Student: The target is the non-specific lipid-transfer protein AP10-like from Myrtoideae.

Target sequence: MGSTTSNRQLAAKVLFFLIIMFMSSNPANSITCQDALKVILPCGPFALGTVPPPPSAACCSGAHTLASMADSTEARRTLCQCYKDIPPSVGIKPERVQQIPQYCKVDVTIPTDPHVDCSSIP

Starting binder: NNKFLKFILKQYAPILLKYKKIKKSEGDEDEAEELEELEQNLDWMKKVLRKDPEMREEFEEAEELLEA

This is the structural model for those sequences.
Amino acid sequence: MGSTTSNRQLAAKVLFFLIIMFMSSNPANSITCQDALKVILPCGPFALGTVPPPPSAACCSGAHTLASMADSTEARRTLCQCYKDIPPSVGIKPERVQQIPQYCKVDVTIPTDPHVDCSSIP
Amino acid sequence: NNKFLKFILKQYAPILLKYKKIKKSEGDEDEAEELEELEQNLDWMKKVLRKDPEMREEFEEAEELLEA
């Protein structure tokens, strides 16, 4: 006869509290890398260099949406980390990525230094 | 850690289905431009998924299911 109330109730309360804390903390200011990638996905051909400039209309629309998502220091730091986490083997060309704001008329600065500390971004 | 590539794989099916739906509709010059953009998007996604041995295996399985 095992303990029927202690372990399950305590674990459930702790798990429920942790879930609520994650869900409650910064839900409006919290963006995910998946949300960002979904929005900017049409920029892939341009960023990989498989198509010539300029970026597609879909890419630029995504870039504008991404810029509006980057409306807080936390969002910009998260996006910085998302970009750094893309595996180098994917073949993203940094010079192409840096051209997107200019072509799409988006006021954003993308780090060129792979050693940048994302926590230093204002 | 393959979080980026796993996400790319998850997006492949919805984009392919959108491509097939537009391709099935009546030929329209405006839709032909959208089809080309979708093809380019699908093409790069396949290339990056096929570079990673683990993701390549998952991608080829998913591709077979989408053909059925």
């Amino acid at each position: 006869m095992g303990s029927t109330t202690s372990n399950r109730q305590l674990a459930a309360k702790v798990l429920f509290f942790l879930i609520i804390m994650f869900m409650s903390s910064n839900p409006a200011n919290s963006i995910t890398c998946q949300d960002a990638l979904k929005v900017i996905l049409p920029c892939g051909p341009f960023a990989l260099g498989t198509v010539p400039p300029p970026p597609s209309a879909a890419c630029c629309s995504g870039a504008h949406t991404l810029a509006s998502m980057a409306d807080s220091t936390e969002a910009r730091r998260t996006l910085c980390q998302c970009y750094k986490d893309i595996p180098p083997s994917v073949g993203i060309k940094p010079e192409r990525v840096q051209q997107i704001p200019q072509y799409c008329k988006v006021d954003v600065t993308i780090p060129t230094d792979p050693h940048v500390d994302c926590s230093s971004i204002p | 850690n393959n979080k980026f590539l796993k996400f790319i794989l998850k997006q492949y099916a919805p984009i392919l289905l959108k491509y097939k739906k537009i391709k099935k509709s009546e030929g329209d010059e405006d839709e032909a431009e959208e089809l080309e953009e979708l093809e380019q998007n699908l093409d790069w996604m396949k290339k990056v998924l096929r570079k990673d041995p683990e993701m390549r295996e998952e991608f080829e399985e998913a591709e077979e299911l989408l053909e059925a």

Tutor: All structures and effects here are computed predictions, so real binding may differ.

Student: The first candidate swaps binder Leu5 to Tyr, Glu29 to Pro and Trp44 to Phe. Leu5 grazes target Val90, Glu29 has no lasting contact, and Trp44 lies against target Leu41, Gly44, Pro45 and Leu48.

Tutor: Together they are predicted to be helpful, making this the current lead. Tyr5 covers target Pro87 and Val90 and hydrogen-bonds to Ser89, which may explain the gain. Phe44 gives up target Leu41, Pro29 makes no contact, and binder Glu37 gains a backbone hydrogen bond to target Ala57.

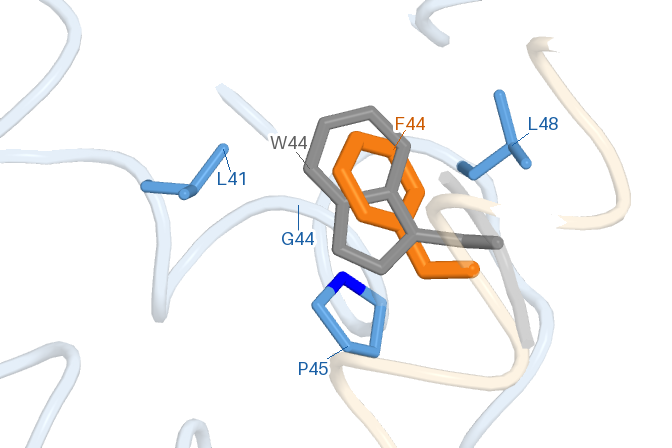
Binder Trp44 to Phe beside target Leu41, Gly44, Pro45 and Leu48, with old side chains gray, new ones orange and target residues blue. The close-ups each come from a single predicted structure, whose polar contacts are dashed; the description keeps to bonds found in a majority of the models.

Student: What about Pro14 to Ile, Gln40 to Glu and Phe44 to Trp? Pro14 is off the interface, Gln40 touches target Pro45 and Val51, and Phe44 covers target Gly44, Pro45 and Leu48.

Tutor: That is a poorer predicted binder. Trp44 regains target Leu41, but Glu40 loses target Val51 and binder Glu37 loses its hydrogen bond. Any of the swaps could be responsible.

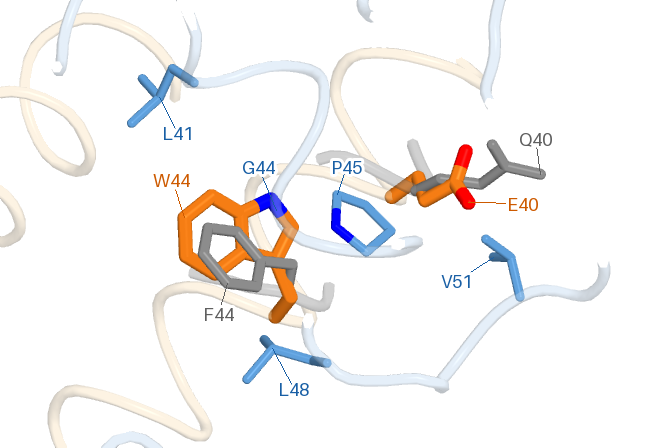
Phe44 to Trp and Gln40 to Glu near target Pro45, Leu48 and Val51.

Student: And Gln11 to Glu, where the first helix meets target Leu41?

Tutor: It is predicted to be harmless, and the lead stands. Glu11 keeps that contact and reaches target Lys38, but the opposite charges bring no evident gain.

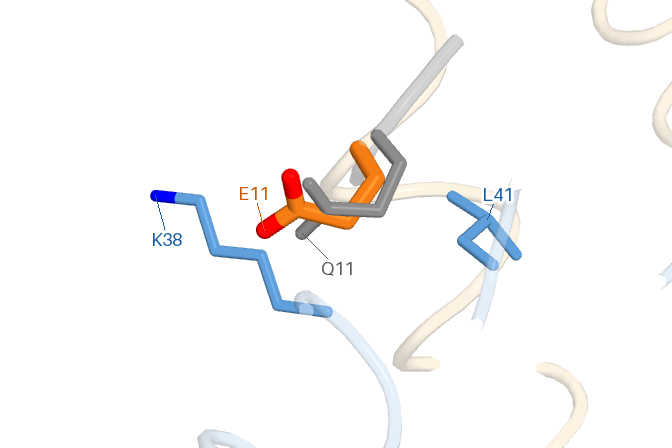
Gln11 to Glu beside target Lys38 and Leu41.

Student: Next come Phe4 to Leu and Tyr5 to His. Phe4 nestles among target Leu37, Ile86, Pro87 and Val90, while Tyr5 contacts target Pro87, Ser89 and Val90.

Tutor: The pair is predicted to be damaging. Leu4 loses target Ile86 and Pro87, and His5 lacks the hydrogen bond to target Ser89. Smaller side chains probably leave this hydrophobic patch underfilled.

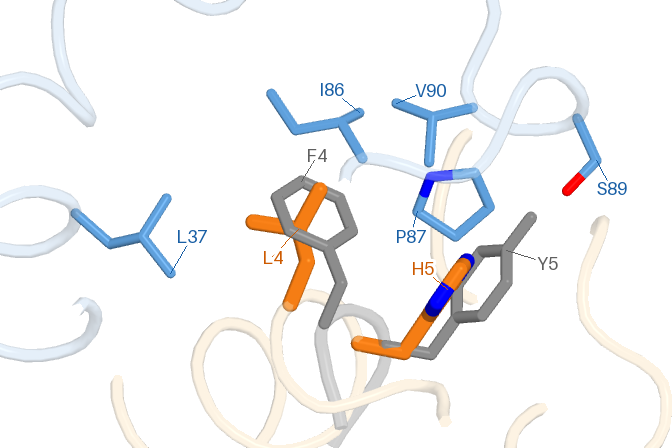
Phe4 to Leu and Tyr5 to His near target Leu37, Pro87 and Val90.

Student: How does Gln40 to Glu fare alone, against target Pro45 and Val51?

Tutor: It is predicted to be tolerated, though not adopted. The similarly shaped Glu keeps both contacts, suggesting that the earlier setback involved binder position 14 or 44.

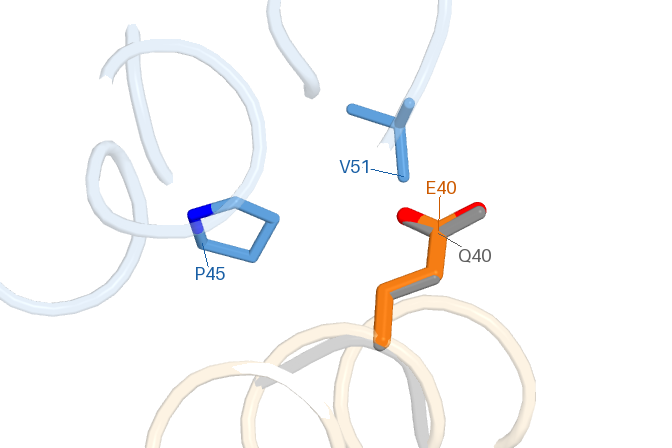
Gln40 to Glu beside target Pro45 and Val51.

Student: Asn1 has no persistent contact with the target. What does Asn1 to Ser do?

Tutor: It gives a better predicted binder and becomes the current lead. Ser1 makes no lasting contact either, so the interface doesn't explain why.

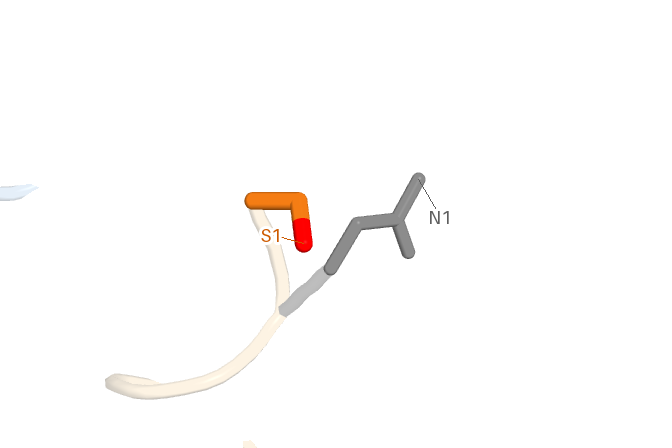
Asn1 to Ser, with no target residue close enough to draw.

Student: Now take Tyr5 to Phe, Phe7 to Trp and Val48 to Ile. Tyr5 hydrogen-bonds to target Ser89, Phe7 lies along target Gln34, Leu37 and Lys38, and Val48 meets target Val90.

Tutor: These are predicted to be harmful. Lacking a hydroxyl, Phe5 loses the hydrogen bond. Trp7 finds no new partners, and Ile48 only brushes target Leu48 and Val90. The missing bond is one plausible cause.

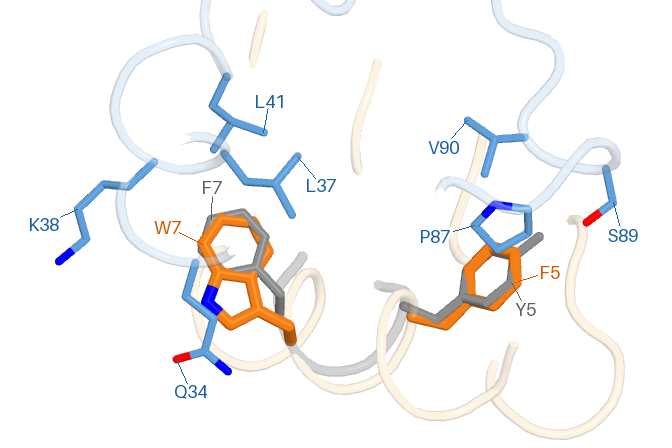
Phe7 to Trp and Tyr5 to Phe near target Leu37, Lys38 and Ser89.

Student: And Val48 to Trp alone, in the second helix facing target Val90?

Tutor: That is predicted to be severely damaging, and no reliable bound arrangement emerges. The large indole ring probably cannot fit where valine sits.

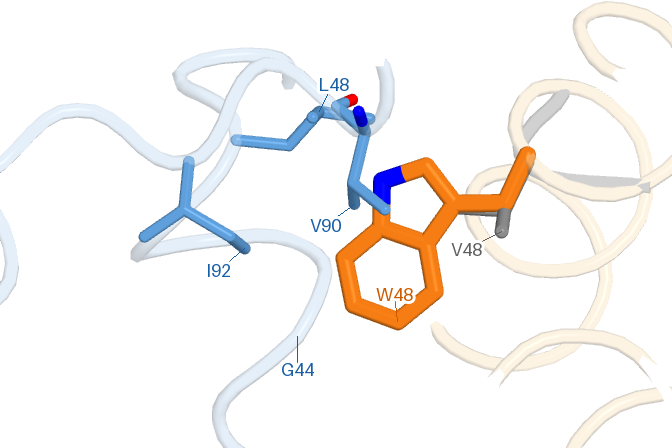
Val48 to Trp, overlaid on the lead's pose near target Gly44, Leu48, Val90 and Ile92.

Student: Binder Asn41 skims target Leu41, Pro42 and Pro45. What happens with Asn41 to Thr?

Tutor: The swap is predicted to be advantageous, so the lead now carries it. Thr41 and binder Met45 both settle against target Leu41. Threonine's methyl group may suit that greasy neighbor better than an amide does.

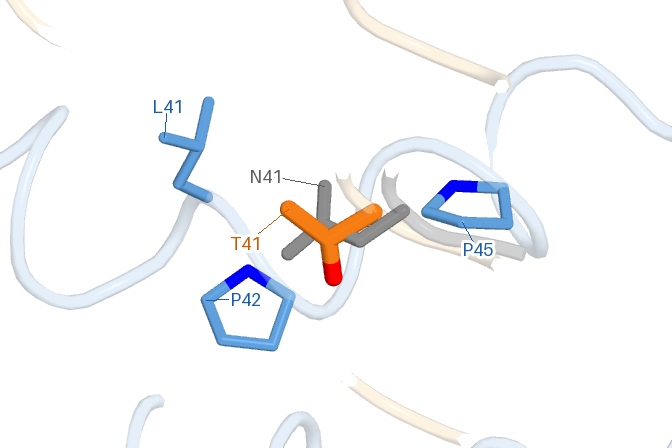
Asn41 to Thr beside target Leu41, Pro42 and Pro45.

Student: Consider Asn2 to Tyr, Phe4 to Tyr and Lys47 to Arg. Asn2 rests on target Pro87, Phe4 fills its hydrophobic patch, and Lys47 grazes target Thr50.

Tutor: The result is a poorer predicted binder, although Tyr4 keeps its partners and Arg47 reaches target Leu48 and Thr50. Tyr2 loses target Pro87. That loss, or a hydroxyl in the nonpolar patch, may be the cost.

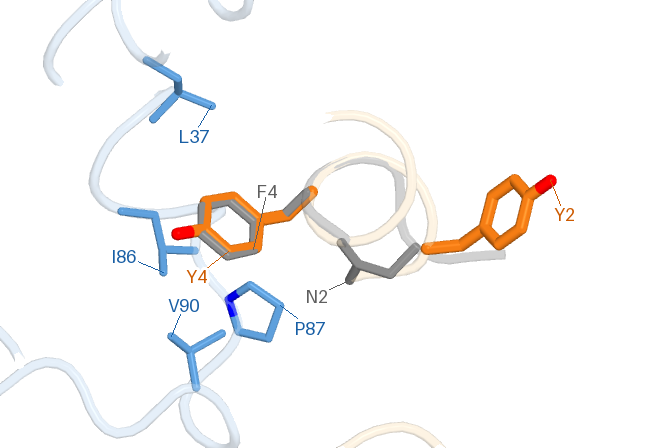
Phe4 to Tyr and Asn2 to Tyr near target Leu37, Ile86, Pro87 and Val90.

Student: What of Asn2 to Arg, Phe4 to Leu and Val48 to Ile? The first two share target Pro87, and the last two share target Val90.

Tutor: They are predicted to be very harmful. Ile48 adds target Leu48, but Arg2 loses contact and Leu4 retains only target Leu37. The binder's N-terminal end seems to lose much of its hold.

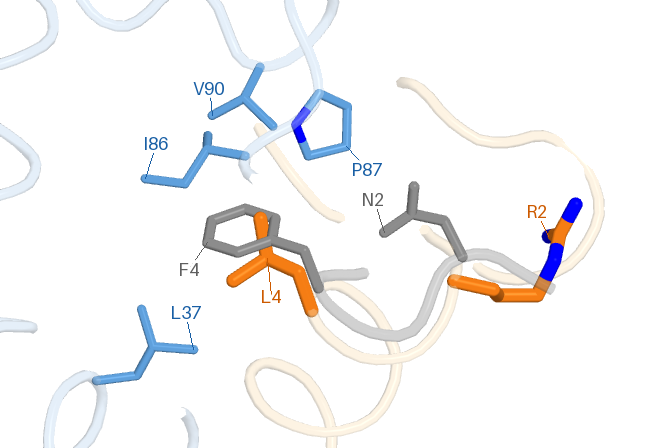
Phe4 to Leu and Asn2 to Arg near target Leu37, Ile86, Pro87 and Val90.

Student: Suppose Phe4 to Leu, in that same patch, comes with Thr41 to Val, which faces target Leu41?

Tutor: That makes a much poorer predicted binder. Leu4 again misses target Ile86 and Pro87, while Val41 shifts to target Pro45. Losing the aromatic ring is a recurring suspect, though never tested alone.

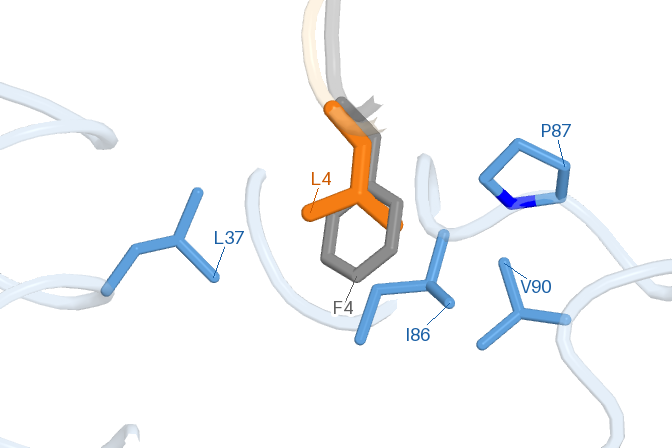
Phe4 to Leu beside target Leu37, Ile86, Pro87 and Val90.

Student: How about Glu37 to Ala and Phe44 to Glu? Glu37 touches target Ser56 and bonds to the Ala57 backbone; Phe44 covers target Gly44, Pro45 and Leu48.

Tutor: This is predicted to be highly damaging, with no dependable placement on the target. Alanine's side chain cannot hydrogen-bond, and glutamate would put a charge on a nonpolar surface. Either could matter.

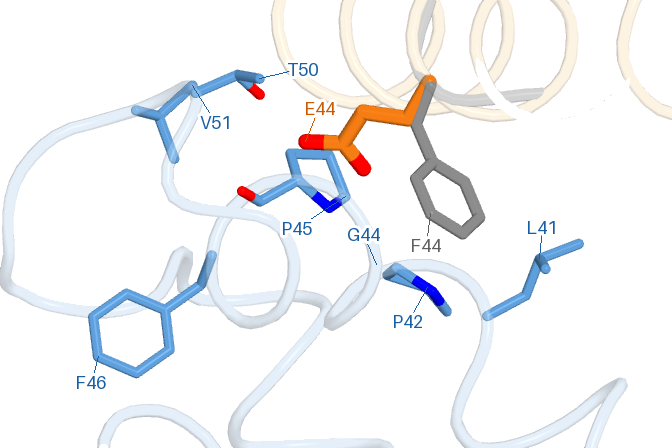
Phe44 to Glu, overlaid on the lead's pose near target Leu41, Gly44 and Pro45.

Student: And Pro14 to Ile by itself, off the interface in the first helix?

Tutor: It is predicted to be strongly harmful. Ile14 makes no contact either, yet binder Glu37, Gln40 and Thr41 lose their links to target Ala57, Pro45 and Leu41, respectively. Proline may bend its helix in a way that positions the second one.

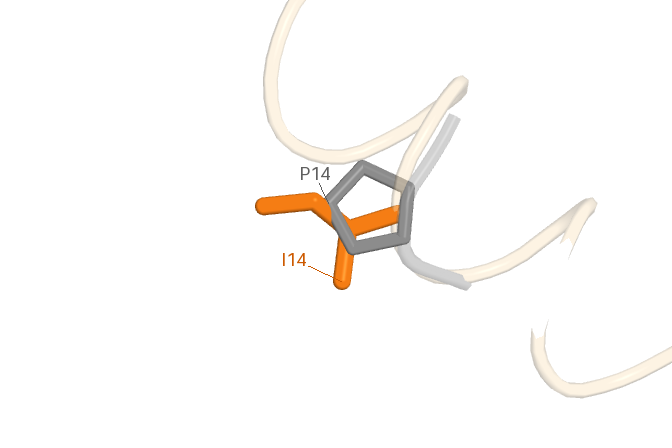
Pro14 to Ile, with no target residue within drawing range.

Student: Next door is Ile15 to Leu. Ile15 just brushes target Leu41.

Tutor: That is predicted to be harmless, leaving the lead unchanged. Leu15 makes the same glancing contact, so branching seems unimportant here.

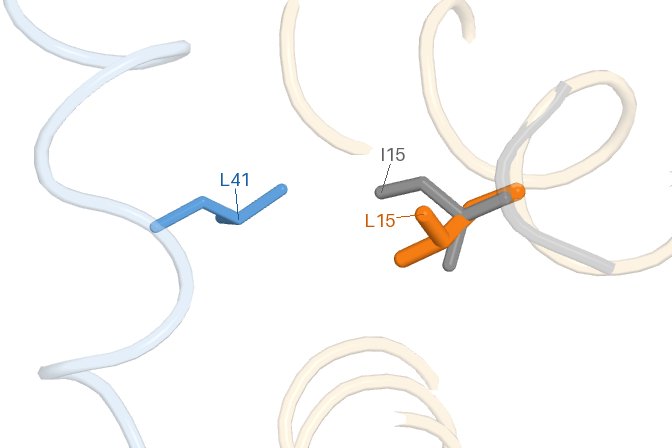
Ile15 to Leu near target Leu41.

Student: What about Lys3 to Met and Lys47 to Ile? Lys3 has no stable partner, and Lys47 skims target Thr50.

Tutor: The pair is predicted to be helpful and joins the current lead. Met3 has no stable partner either, but Ile47 presses against target Leu48. That hydrophobic pairing is the likelier explanation, though the swaps aren't separated.

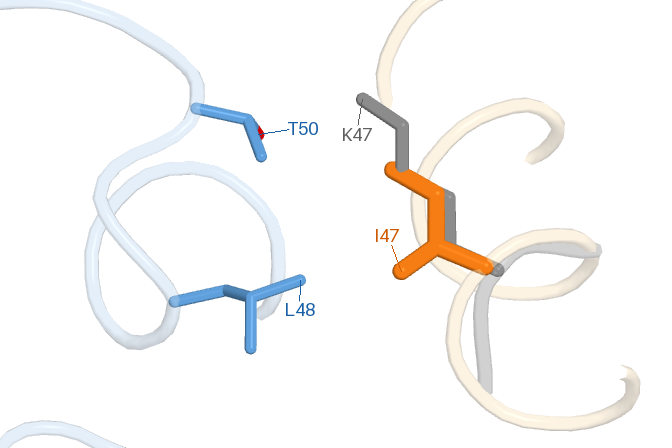
Lys47 to Ile beside target Leu48 and Thr50.

Student: And Glu67 to Gln, off the interface in the third helix?

Tutor: It is predicted to be tolerated, and the lead keeps Glu. Gln67 also stays clear of the target, so this charge probably matters little.

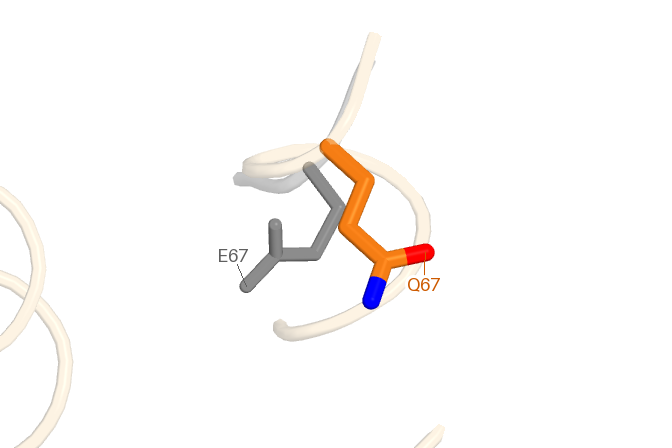
Glu67 to Gln, with no target residue nearby to show.

Student: Now Gln11 to Glu, Phe44 to His and Ile47 to Leu. Gln11 touches target Leu41, while Phe44 and Ile47 share target Leu48.

Tutor: This is a far poorer predicted binder. Glu11 moves to target Lys38, His44 keeps phenylalanine's partners, and Leu47 only grazes target Leu48 and Thr50. Since Glu11 is tolerated alone, the polar ring or the looser packing is more suspect.

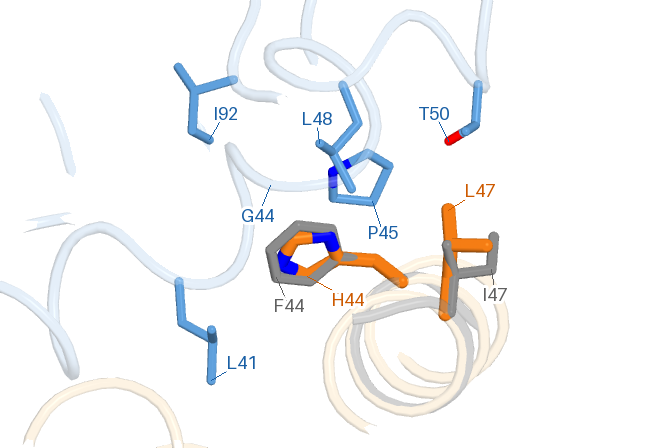
Phe44 to His and Ile47 to Leu near target Gly44, Pro45 and Leu48.

Student: What about Ile8 to Leu, Gln11 to Glu and Lys51 to Gln? Ile8 grazes target Leu41, Gln11 rests on it, and Lys51 leans on target Val90, hydrogen-bonding to its backbone.

Tutor: The combination is predicted to be advantageous and takes the lead. Leu8 and Gln51 preserve their contacts, and Glu11 turns to target Lys38. Binder Met3, Phe7 and Phe44 gain target Cys33, Leu41 and Ile92, respectively, suggesting a snugger overall fit.

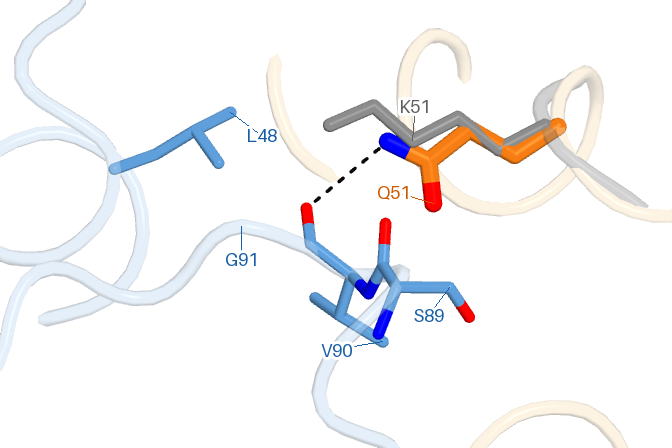
Lys51 to Gln near target Leu48, Ser89, Val90 and Gly91.

Student: Which design is best overall?

Tutor: That last candidate, a far better predicted binder than the start, with a confidently modelled interface.

Final binder: SNMFYKFLLKEYAPILLKYKKIKKSEGDPDEAEELEELEQTLDFMKIVLRQDPEMREEFEEAEELLEA

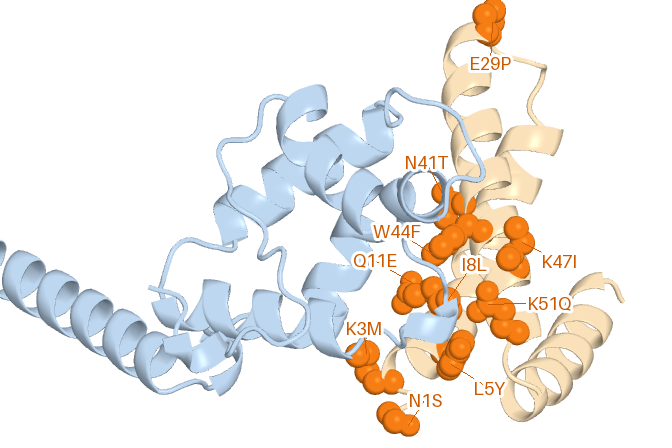
The final complex, target pale blue and binder pale orange, with side chains that differ from the start as orange spheres.

Student: So what does this target want?

Tutor: The predictions favor hydrophobic packing from two helices. Binder Phe4 fills the patch at target Leu37, Ile86, Pro87 and Val90, while Phe44 covers target Leu41, Gly44, Pro45, Leu48 and Ile92. Binder Phe7, Thr41 and Met45 gather around target Leu41, Ile47 meets target Leu48, and a compact Val48 fits against target Val90.

Hydrogen bonds complete the modelled interface: binder Tyr5 to target Ser89, Lys10 to target Gln34, Glu37 to the target's Ala57 and Ala58 backbone, and Gln51 to its Val90 backbone.

The clearest predicted warnings are against bulky Trp at binder position 48 and replacing Pro14 with Ile. Evidence from combined swaps also argues against shrinking Phe4 or making Phe44 polar or charged.